The target is 6-carboxy-5,6,7,8-tetrahydropterin synthase from Pseudomonadota: MRITKQFTFDAAHFLPHAEEGHPNRRLHGHSFRVIVALDGMPAEDTGLIRDFGEVENILGQAQEELDHRFLNEIEGLEAPTLENITLWLWTRLAAPLPELARIEIHRDSCGEACIYEGSRHGKQKS

The starting binder is a nanobody (VHH) of 121 residues: EVQLVESGGGLVQPGGSLRLSCAASGFDFEYYPMSWVRQAPGKGLEWVATILQIEELIDYVDSVKGRFTISRDNAKKSLYLQMNSLRAEDTAVYYCAKLLYYTRSTDVDYRGQGTLVTVSS

In silico complex, binder last:
């Protein structure tokens, strides 16, 4: 069973590895829409996978770290691709949200998104 | 200041094993993908393996698949390479590398001083 919670943030960035002359080499502002999915079953005592007020509080702290910021100045986001922002959020949220199953980040103005579902899809045996 | 200190290299016979370690400091280790790259005598850098920030996505160059295992311990800020069934062509200086993003290349953010692995009879 899955529950979701969404938040937005606005931030500036540039992509230092983009081709010279590419628009992404210049400083840009974007609005980002983040969807967080938690998997589990309702707890016997509460009937909840996780309390949405608690989730909102945890996501609010992460949102404050990103919102109205220059992403390239944030440790771990020196190359702030959608993929890197998604992984940064996963790393930030995985401990407080053990139920975390999926993060989506959307740039709706561009119709672009990154979706990450954690280890159960990407883990390799070697 | 970013520091990456490799250890565990040495002389080993073909078919032997070594475990390389990398101690990281001066950055939030858990927020960065990490890799091993190597340089054989008289050759350029070669990418060996990459691991994502969260220990989940792992990739290897084909020549080491099934023989080498990359791992990380984010609590200890350490990167590892278990090398089994070593061959003479694995002789190289092995470098621990901090990345800014996932890659299968030698285009790295920082690398350490390296540790020498010699596979010889």
């Amino acid at each position: 069973m899955r529950i979701t919670k969404q938040f937005t943030f606005d931030a500036a960035h540039f992509l230092p590895h983009a081709e010279e002359g590419h628009p992404n080499r210049r400083l840009h502002g974007h609005s980002f829409r983040v969807i967080v999915a938690l998997d589990g079953m309702p707890a016997e005592d509460t009937g909840l996978i996780r309390d949405f007020g608690e989730v909102e509080n945890i996501l609010g702290q992460a949102q404050e770290e990103l919102d109205h910021r220059f992403l390239n100045e944030i440790e771990g986001l020196e190359a702030p691709t959608l993929e890197n922002i998604t992984l940064w959020l996963w790393t930030r949220l995985a401990a407080p949200l053990p139920e975390l199953a999926r993060i989506e980040i959307h740039r709706d103005s561009c119709g672009e998104a990154c979706i990450y579902e954690g280890s159960r899809h990407g883990k390799q045996k070697s | 200041e970013v520091q990456l200190v490799e250890s565990g290299g040495g002389l080993v016979q073909p078919g032997g094993s070594l475990r390389l370690s990398c101690a990281a400091s001066g950055f939030d280790f858990e927020y960065y993908p990490m890799s091993w790259v190597r340089q054989a005598p008289g050759k350029g850098l070669e990418w060996v393996a990459t691991i994502l920030q969260i220990e989940e996505l792992i990739d290897y160059v084909d020549s080491v698949k099934g023989r080498f295992t990359i791992s990380r311990d984010n609590a200890k800020k350490s990167l590892y390479l278990q090398m089994n069934s070593l061959r003479a062509e694995d002789t190289a200086v092995y470098y621990c590398a901090k990345l800014l993003y996932y890659t299968r290349s030698t285009d790295v953010d920082y690398r350490g001083q390296g540790t020498l692995v010699t596979v010889s009879s």

The site on the target comprises a loop bearing Glu75, Gly76, Glu78 and Ala79, a helical surface formed by Asn84, Leu87, Trp88, Trp90, Thr91 and Arg92, and a patch running from the strand residue Tyr116 to Ser119. Residues are numbered sequentially along each chain, not by an antibody scheme. Every structure and outcome here reflects a computational prediction of the interface, and none is a laboratory measurement.

Round 1 makes the substitution D28T in the binder's CDR1. The starting design has no reliable placement on the target, so Asp28 cannot be assigned any contacts. D28T strengthens predicted binding and gives the current lead. Thr28 hydrogen-bonds to the target's Glu75 through both its backbone and its side chain. Removing a negative charge beside this glutamate probably relieves repulsion.

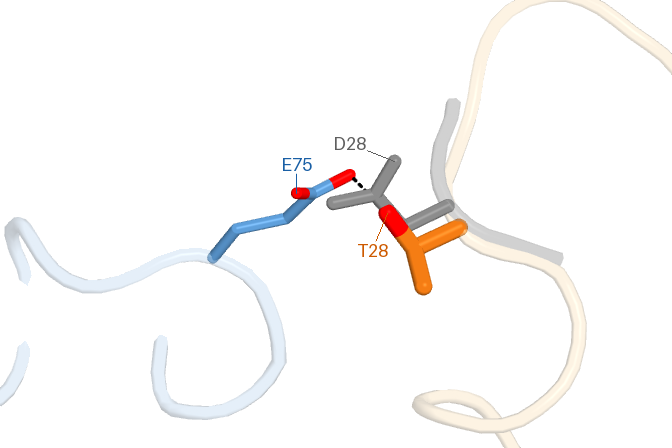
The D28T substitution, with the old side chain in gray, the new one in orange and the target's Glu75 in blue. The close-ups each come from a single predicted structure, whose polar contacts are dashed; the description keeps to bonds found in a majority of the models.

Round 2 tests Q53L in CDR2, where Gln53 rests against the target's Leu87. Introducing Q53L sharply lowers predicted affinity, and Gln53 stays. The variant cannot be placed on the target with confidence. Although leucine looks a natural partner for another leucine, this position appears to need the polar amide of glutamine.

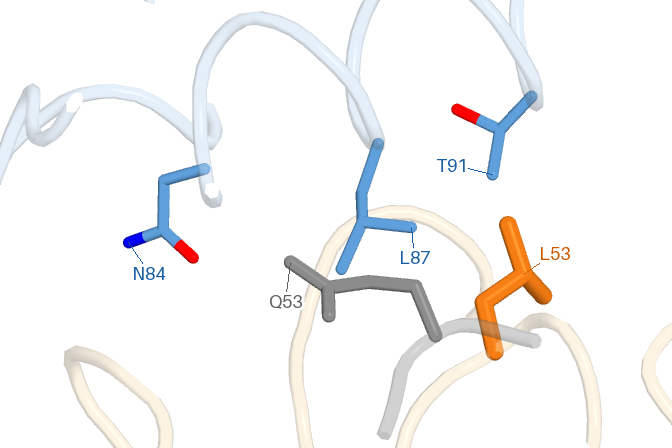
Q53L laid onto the earlier design's pose, with target residues Asn84, Leu87 and Thr91.

Round 3 replaces two tyrosines with Y32L/Y101M. Tyr32 lies against the target's Glu75, Gly76 and Glu78, hydrogen-bonding to Glu78 and the Gly76 backbone, while Tyr101 in CDR3 touches the target's His17 and Ala79. Set against this variant, the current lead remains the better predicted binder. No dependable pose emerges. Loss of the Tyr32 hydrogen bonds is a plausible cause, though the two substitutions cannot be separated.

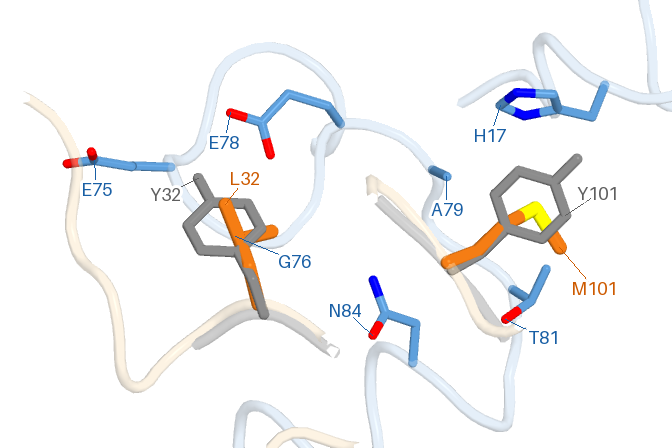
Y32L/Y101M among target residues including His17, Glu75, Gly76, Glu78 and Ala79.

Round 4 applies Y31N/L57I. Tyr31 contacts the target's Glu75, Trp88 and Thr91, and Leu57 sits against the target's Tyr116. Following these substitutions, the binder is expected to bind less tightly, and neither is kept. Ile57 preserves the Tyr116 contact. Asn31 hydrogen-bonds to the Glu75 backbone and touches the target's Gly76, but no longer reaches the helix, which suggests that the new bond is a poor exchange for the lost packing.

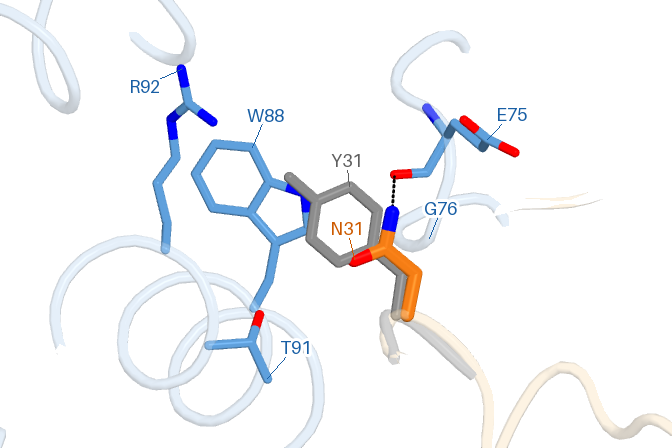
Y31N with target residues Glu75, Gly76, Trp88, Thr91 and Arg92.

Round 5 examines F27M/I54R. Phe27 only grazes the target's Glu75, whereas Ile54 nestles among the target's Leu87, Trp90 and Tyr116. F27M/I54R greatly weakens modelled binding and is set aside. The variant's position on the target becomes uncertain. Forcing a long, charged arginine into a hydrophobic patch is the likelier problem, although F27M may contribute.

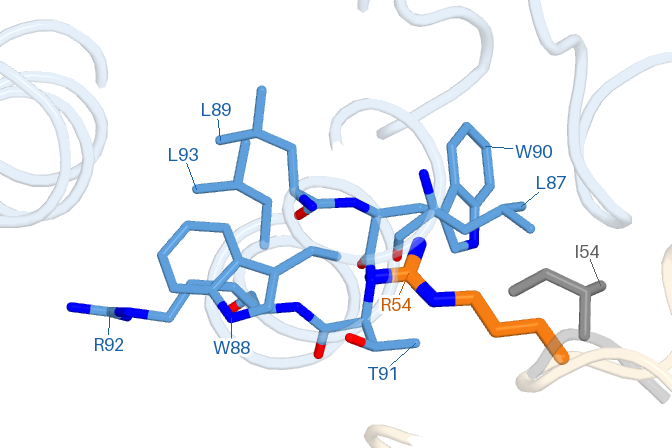
I54R laid onto the earlier design's pose, beside the target segment from Leu87 to Leu93.

Round 6 makes the single substitution E56V in CDR2, where Glu56 touches the target's Ser119. Introducing E56V lowers computed affinity steeply, so the current lead stands. There is no trustworthy pose to inspect. A short, nonpolar valine presumably lacks the reach and hydrogen-bonding capacity that suit glutamate to this polar part of the site.

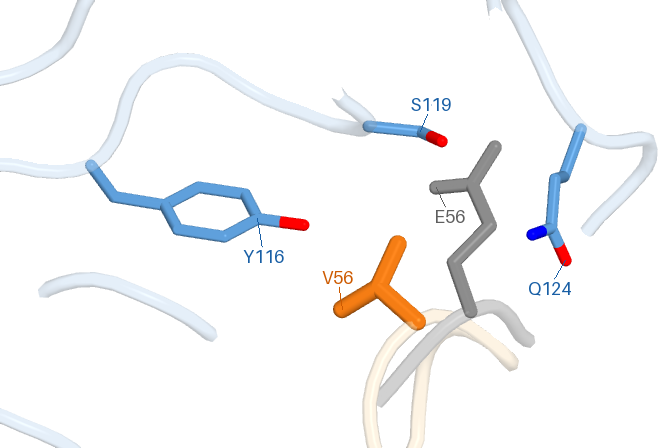
E56V with target residues Tyr116, Ser119 and Gln124.

Round 7 alters CDR3 with Y101F/T106V. Tyr101 lies against the target's His17 and Ala79, and Thr106 makes no consistent contact. If these substitutions go ahead, the current lead is roughly matched in predicted binding, and they are not adopted. Phe101 keeps both contacts, and Val106 likewise has no steady partner. The hydroxyl of Tyr101 therefore seems dispensable.

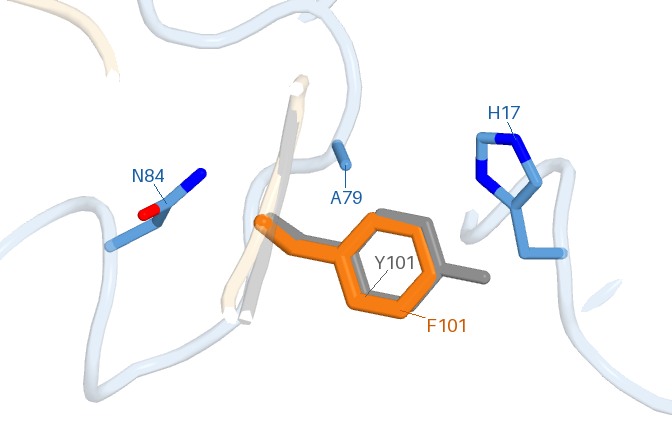
Y101F with target residues His17, Ala79 and Asn84.

Round 8 tries Y32K/E56H. Tyr32 packs and hydrogen-bonds along the target's acidic loop, and Glu56 meets the target's Ser119. Following this pair, the binder is predicted to bind far less tightly, and both original residues stay. No reliable pose is found. Lysine might seem to complement the loop's glutamates, but it cannot reproduce a tyrosine's ring and hydroxyl. Either substitution could account for the loss.

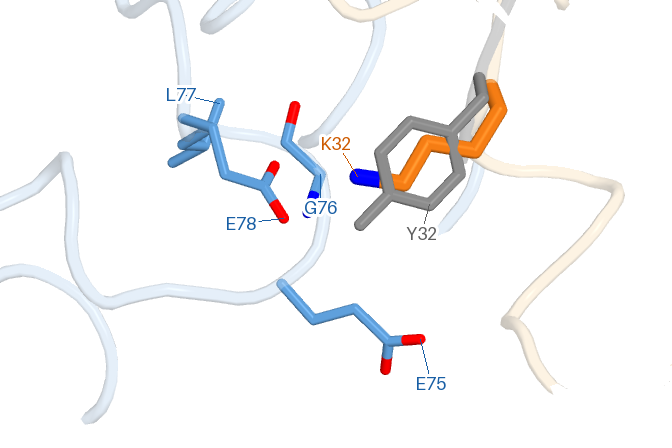
Y32K laid onto the earlier design's pose, with target residues Glu75, Gly76, Leu77 and Glu78.

Round 9 applies Q53I to the glutamine that leans on the target's Leu87. Q53I markedly weakens predicted binding and is dropped. Like the leucine variant, this one has no convincing placement. Two differently branched aliphatic residues give the same result, pointing to lost polarity more than to a particular shape.

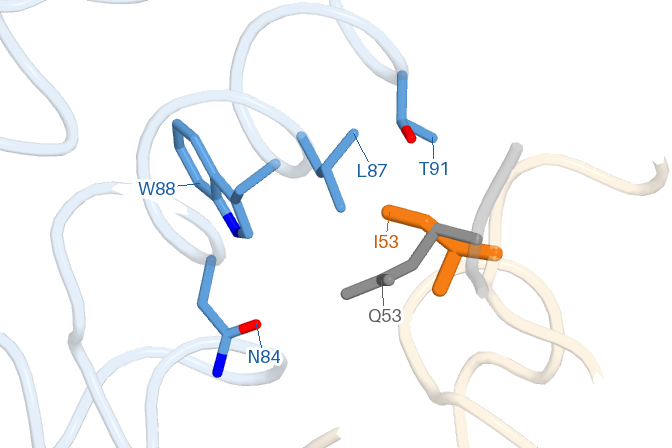
Q53I with target residues Asn84, Leu87, Trp88 and Thr91.

Round 10 changes neighboring CDR1 residues with E30R/Y31F. Glu30 brushes the target's Thr91, and Tyr31 contacts the target's Glu75, Trp88 and Thr91. Introducing E30R/Y31F keeps predicted affinity about the same, and the current lead is retained. Arg30 also just brushes Thr91, so charge here appears to matter little. Phe31 holds Glu75 and Trp88 but not Thr91, and elsewhere the binder's Glu56 loses contact with the target's Ser119.

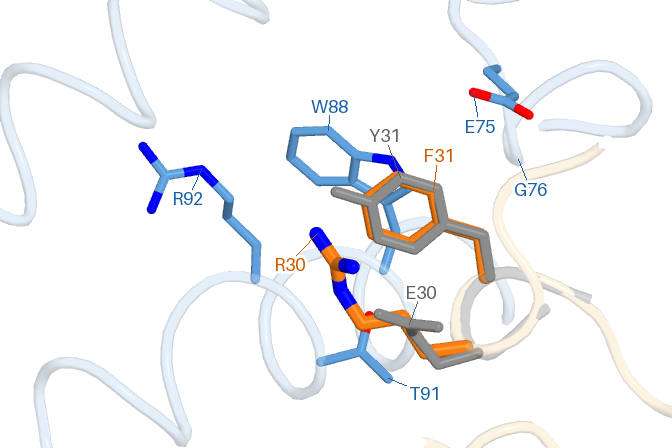
E30R/Y31F with target residues Glu75, Gly76, Trp88, Thr91 and Arg92.

Round 11 tests T28R/L57I. Thr28 hydrogen-bonds to the target's Glu75, and Leu57 rests on the target's Tyr116. If the pair goes ahead, the current lead is about equalled in modelled binding, so it stays. Arg28 retains the backbone hydrogen bond and packs against Glu75, suggesting that threonine's hydroxyl is replaceable. Ile57 still meets Tyr116. Elsewhere, the binder's Glu30 settles against the target's Thr91, and its Tyr31 loses contact with Glu75.

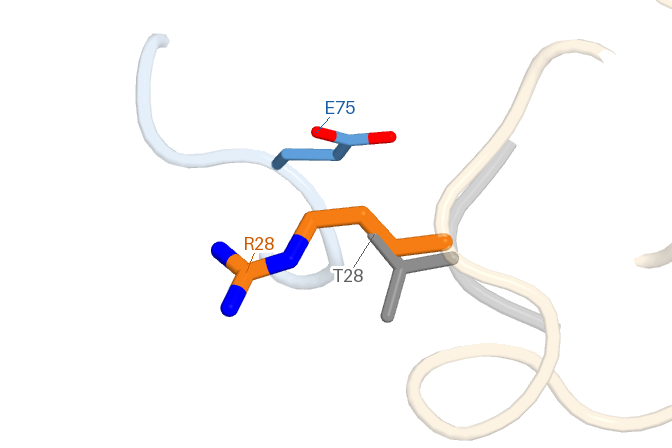
T28R beside the target's Glu75.

Round 12 introduces Y31L/Y101G. Tyr31 spans the target's Glu75, Trp88 and Thr91, while Tyr101 touches the target's His17 and Ala79. Following these substitutions, the binder is expected to bind more tightly, and it becomes the current lead. Leu31 contacts Glu75 and Thr91, the binder's Glu30 gains packing against Thr91, and Gly101 has no stable partner. These contacts do not readily explain the gain, but they imply that the ring at position 101 is unnecessary.

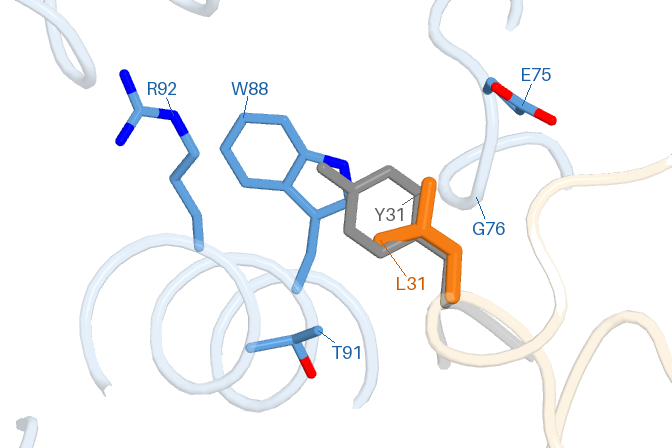
Y31L with target residues Glu75, Gly76, Trp88, Thr91 and Arg92.

Round 13 makes L100S in CDR3. The side chain of Leu100 lies against the target's Glu78, and its backbone hydrogen-bonds to the target's Asn84. L100S weakens computed binding and is not carried forward. Ser100 keeps the backbone bond and adds a hydrogen bond to the target's His17, but gives up the packing against Glu78. Leucine's nonpolar bulk is apparently worth more than the added bond.

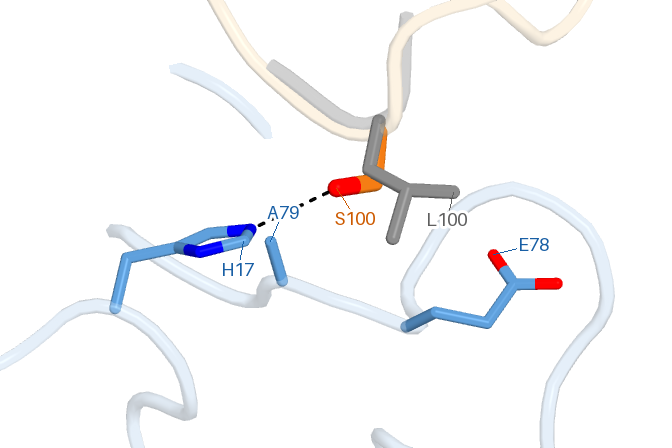
L100S with target residues His17, Glu78 and Ala79.

Round 14 examines Y32E/L57M. Tyr32 engages the target's Glu75, Gly76 and Glu78, and Leu57 contacts the target's Tyr116. Introducing Y32E/L57M lowers predicted affinity by a wide margin, leaving the current lead in place. The variant lacks a credible pose. A glutamate facing two target glutamates would probably be repelled, although an effect of Met57 cannot be excluded.

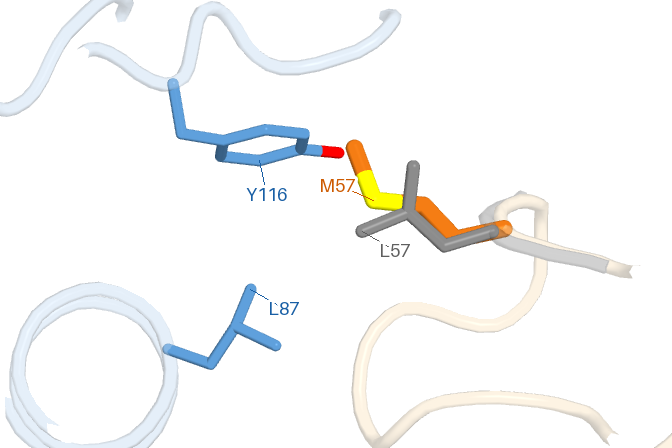
L57M laid onto the earlier design's pose, with target residues Leu87 and Tyr116.

Round 15 applies T28Q/Q53F. Thr28 hydrogen-bonds to the target's Glu75, and in the current lead Gln53 both touches the target's Leu87 and hydrogen-bonds to its Asn84. Compared with this variant, the current lead remains by far the better predicted binder. The new contacts cannot be read with confidence. Phenylalanine could not make the Asn84 bond, which fits the earlier losses at position 53, though T28Q is not tested alone.

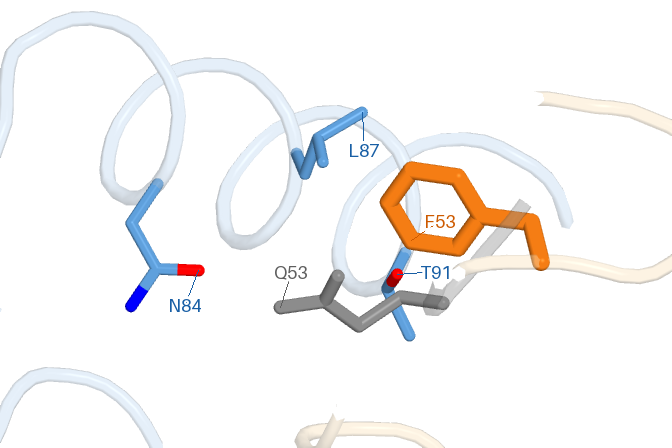
Q53F laid onto the earlier design's pose, with target residues Asn84, Leu87 and Thr91.

Round 16 tests Y32K by itself, replacing the tyrosine that hydrogen-bonds to the target's Glu78 and Gly76 backbone. Following Y32K, the binder is predicted to bind far less tightly, and Tyr32 stays. Again no dependable pose results, so lysine is damaging even without the E56H of round 8. Opposite charge seems unable to replace the fit of tyrosine against this loop.

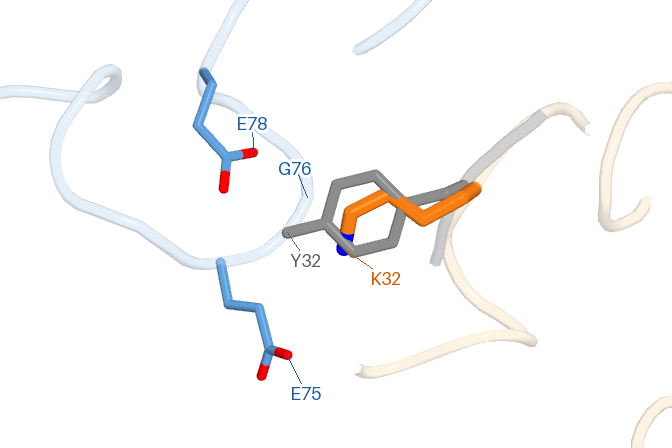
Y32K laid onto the earlier design's pose, with target residues Glu75, Gly76 and Glu78.

Round 17 tries L31F/I54V. Leu31 touches the target's Glu75 and Thr91, and Ile54 sits among the target's Leu87, Trp90 and Tyr116. L31F/I54V strengthens predicted binding, and the variant becomes the current lead. Phe31 lies against the target's Gly76, Trp88, Thr91 and Arg92, Val54 keeps isoleucine's partners, and the binder's Glu56 gains packing and a hydrogen bond with Tyr116. The ring may cover the helix better, or the smaller valine may let CDR2 settle closer; neither can be credited alone.

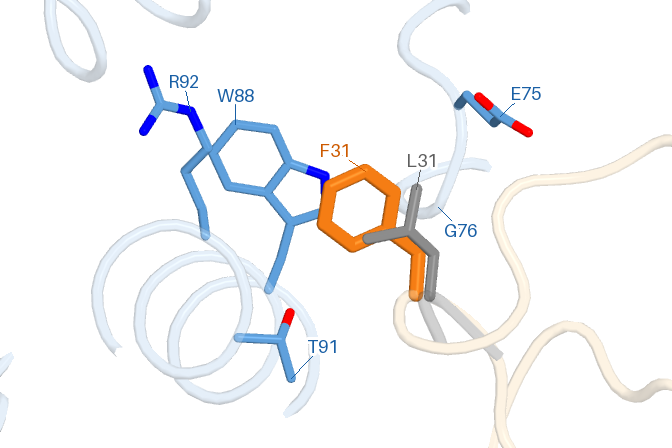
L31F with target residues Glu75, Gly76, Trp88, Thr91 and Arg92.

Round 18 makes E30G, at a residue that only skims the target's Thr91. Introducing E30G keeps modelled affinity essentially level, and the current lead is retained. Gly30 hydrogen-bonds to Thr91 through its backbone. Together with the arginine variant, this suggests that the side chain at position 30 contributes little.

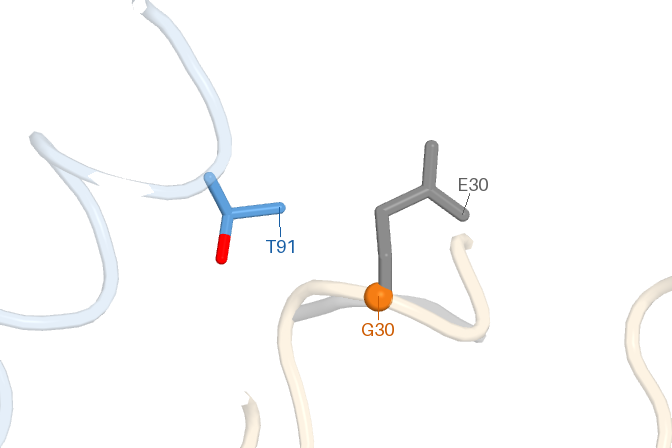
E30G beside the target's Thr91.

The best design overall is that of round 17, which carries D28T/Y31F/I54V/Y101G relative to the start: EVQLVESGGGLVQPGGSLRLSCAASGFTFEFYPMSWVRQAPGKGLEWVATILQVEELIDYVDSVKGRFTISRDNAKKSLYLQMNSLRAEDTAVYYCAKLLGYTRSTDVDYRGQGTLVTVSS

Its predicted binding is far better than that of the starting design, although confidence in the modelled interface is only moderate.

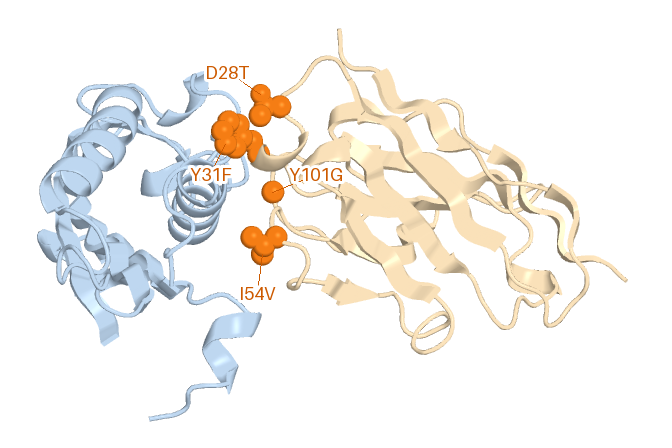
The whole final complex, with the target in pale blue, the binder in pale orange and the side chains that differ from the start as orange spheres.

The predictions favor a binder that engages the target's acidic loop through shape and hydrogen bonds. The binder's Tyr32 is central, lying along the loop and bonding to Gly76 and Glu78, and every variant that replaces it fares worse. Binder position 28 does better with threonine than with aspartate beside the target's Glu75, and arginine appears tolerated. Position 31 suits a large hydrophobic side chain, such as phenylalanine, that bridges the loop and the helix. In CDR3, Leu100 supplies packing against the target's Glu78 and a backbone bond to its Asn84.

In CDR2, the predictions favor a mixture of nonpolar and polar residues. The binder's aliphatic Leu52, Val54 and Leu57 together cover the target's Leu87, Trp90 and Tyr116. Among them, Gln53 hydrogen-bonds to the target's Asn84, and Glu56 to its Tyr116 and Ser119. Binder positions 30, 101 and 106 appear permissive. The choices to avoid are hydrophobic replacements for Gln53 or Glu56, an aspartate at 28, a serine at 100 and loss of Tyr32, even to a complementary charge. On the weaker evidence of paired substitutions, a small polar residue at 31 and a bulky charged one at 54 are also disfavored.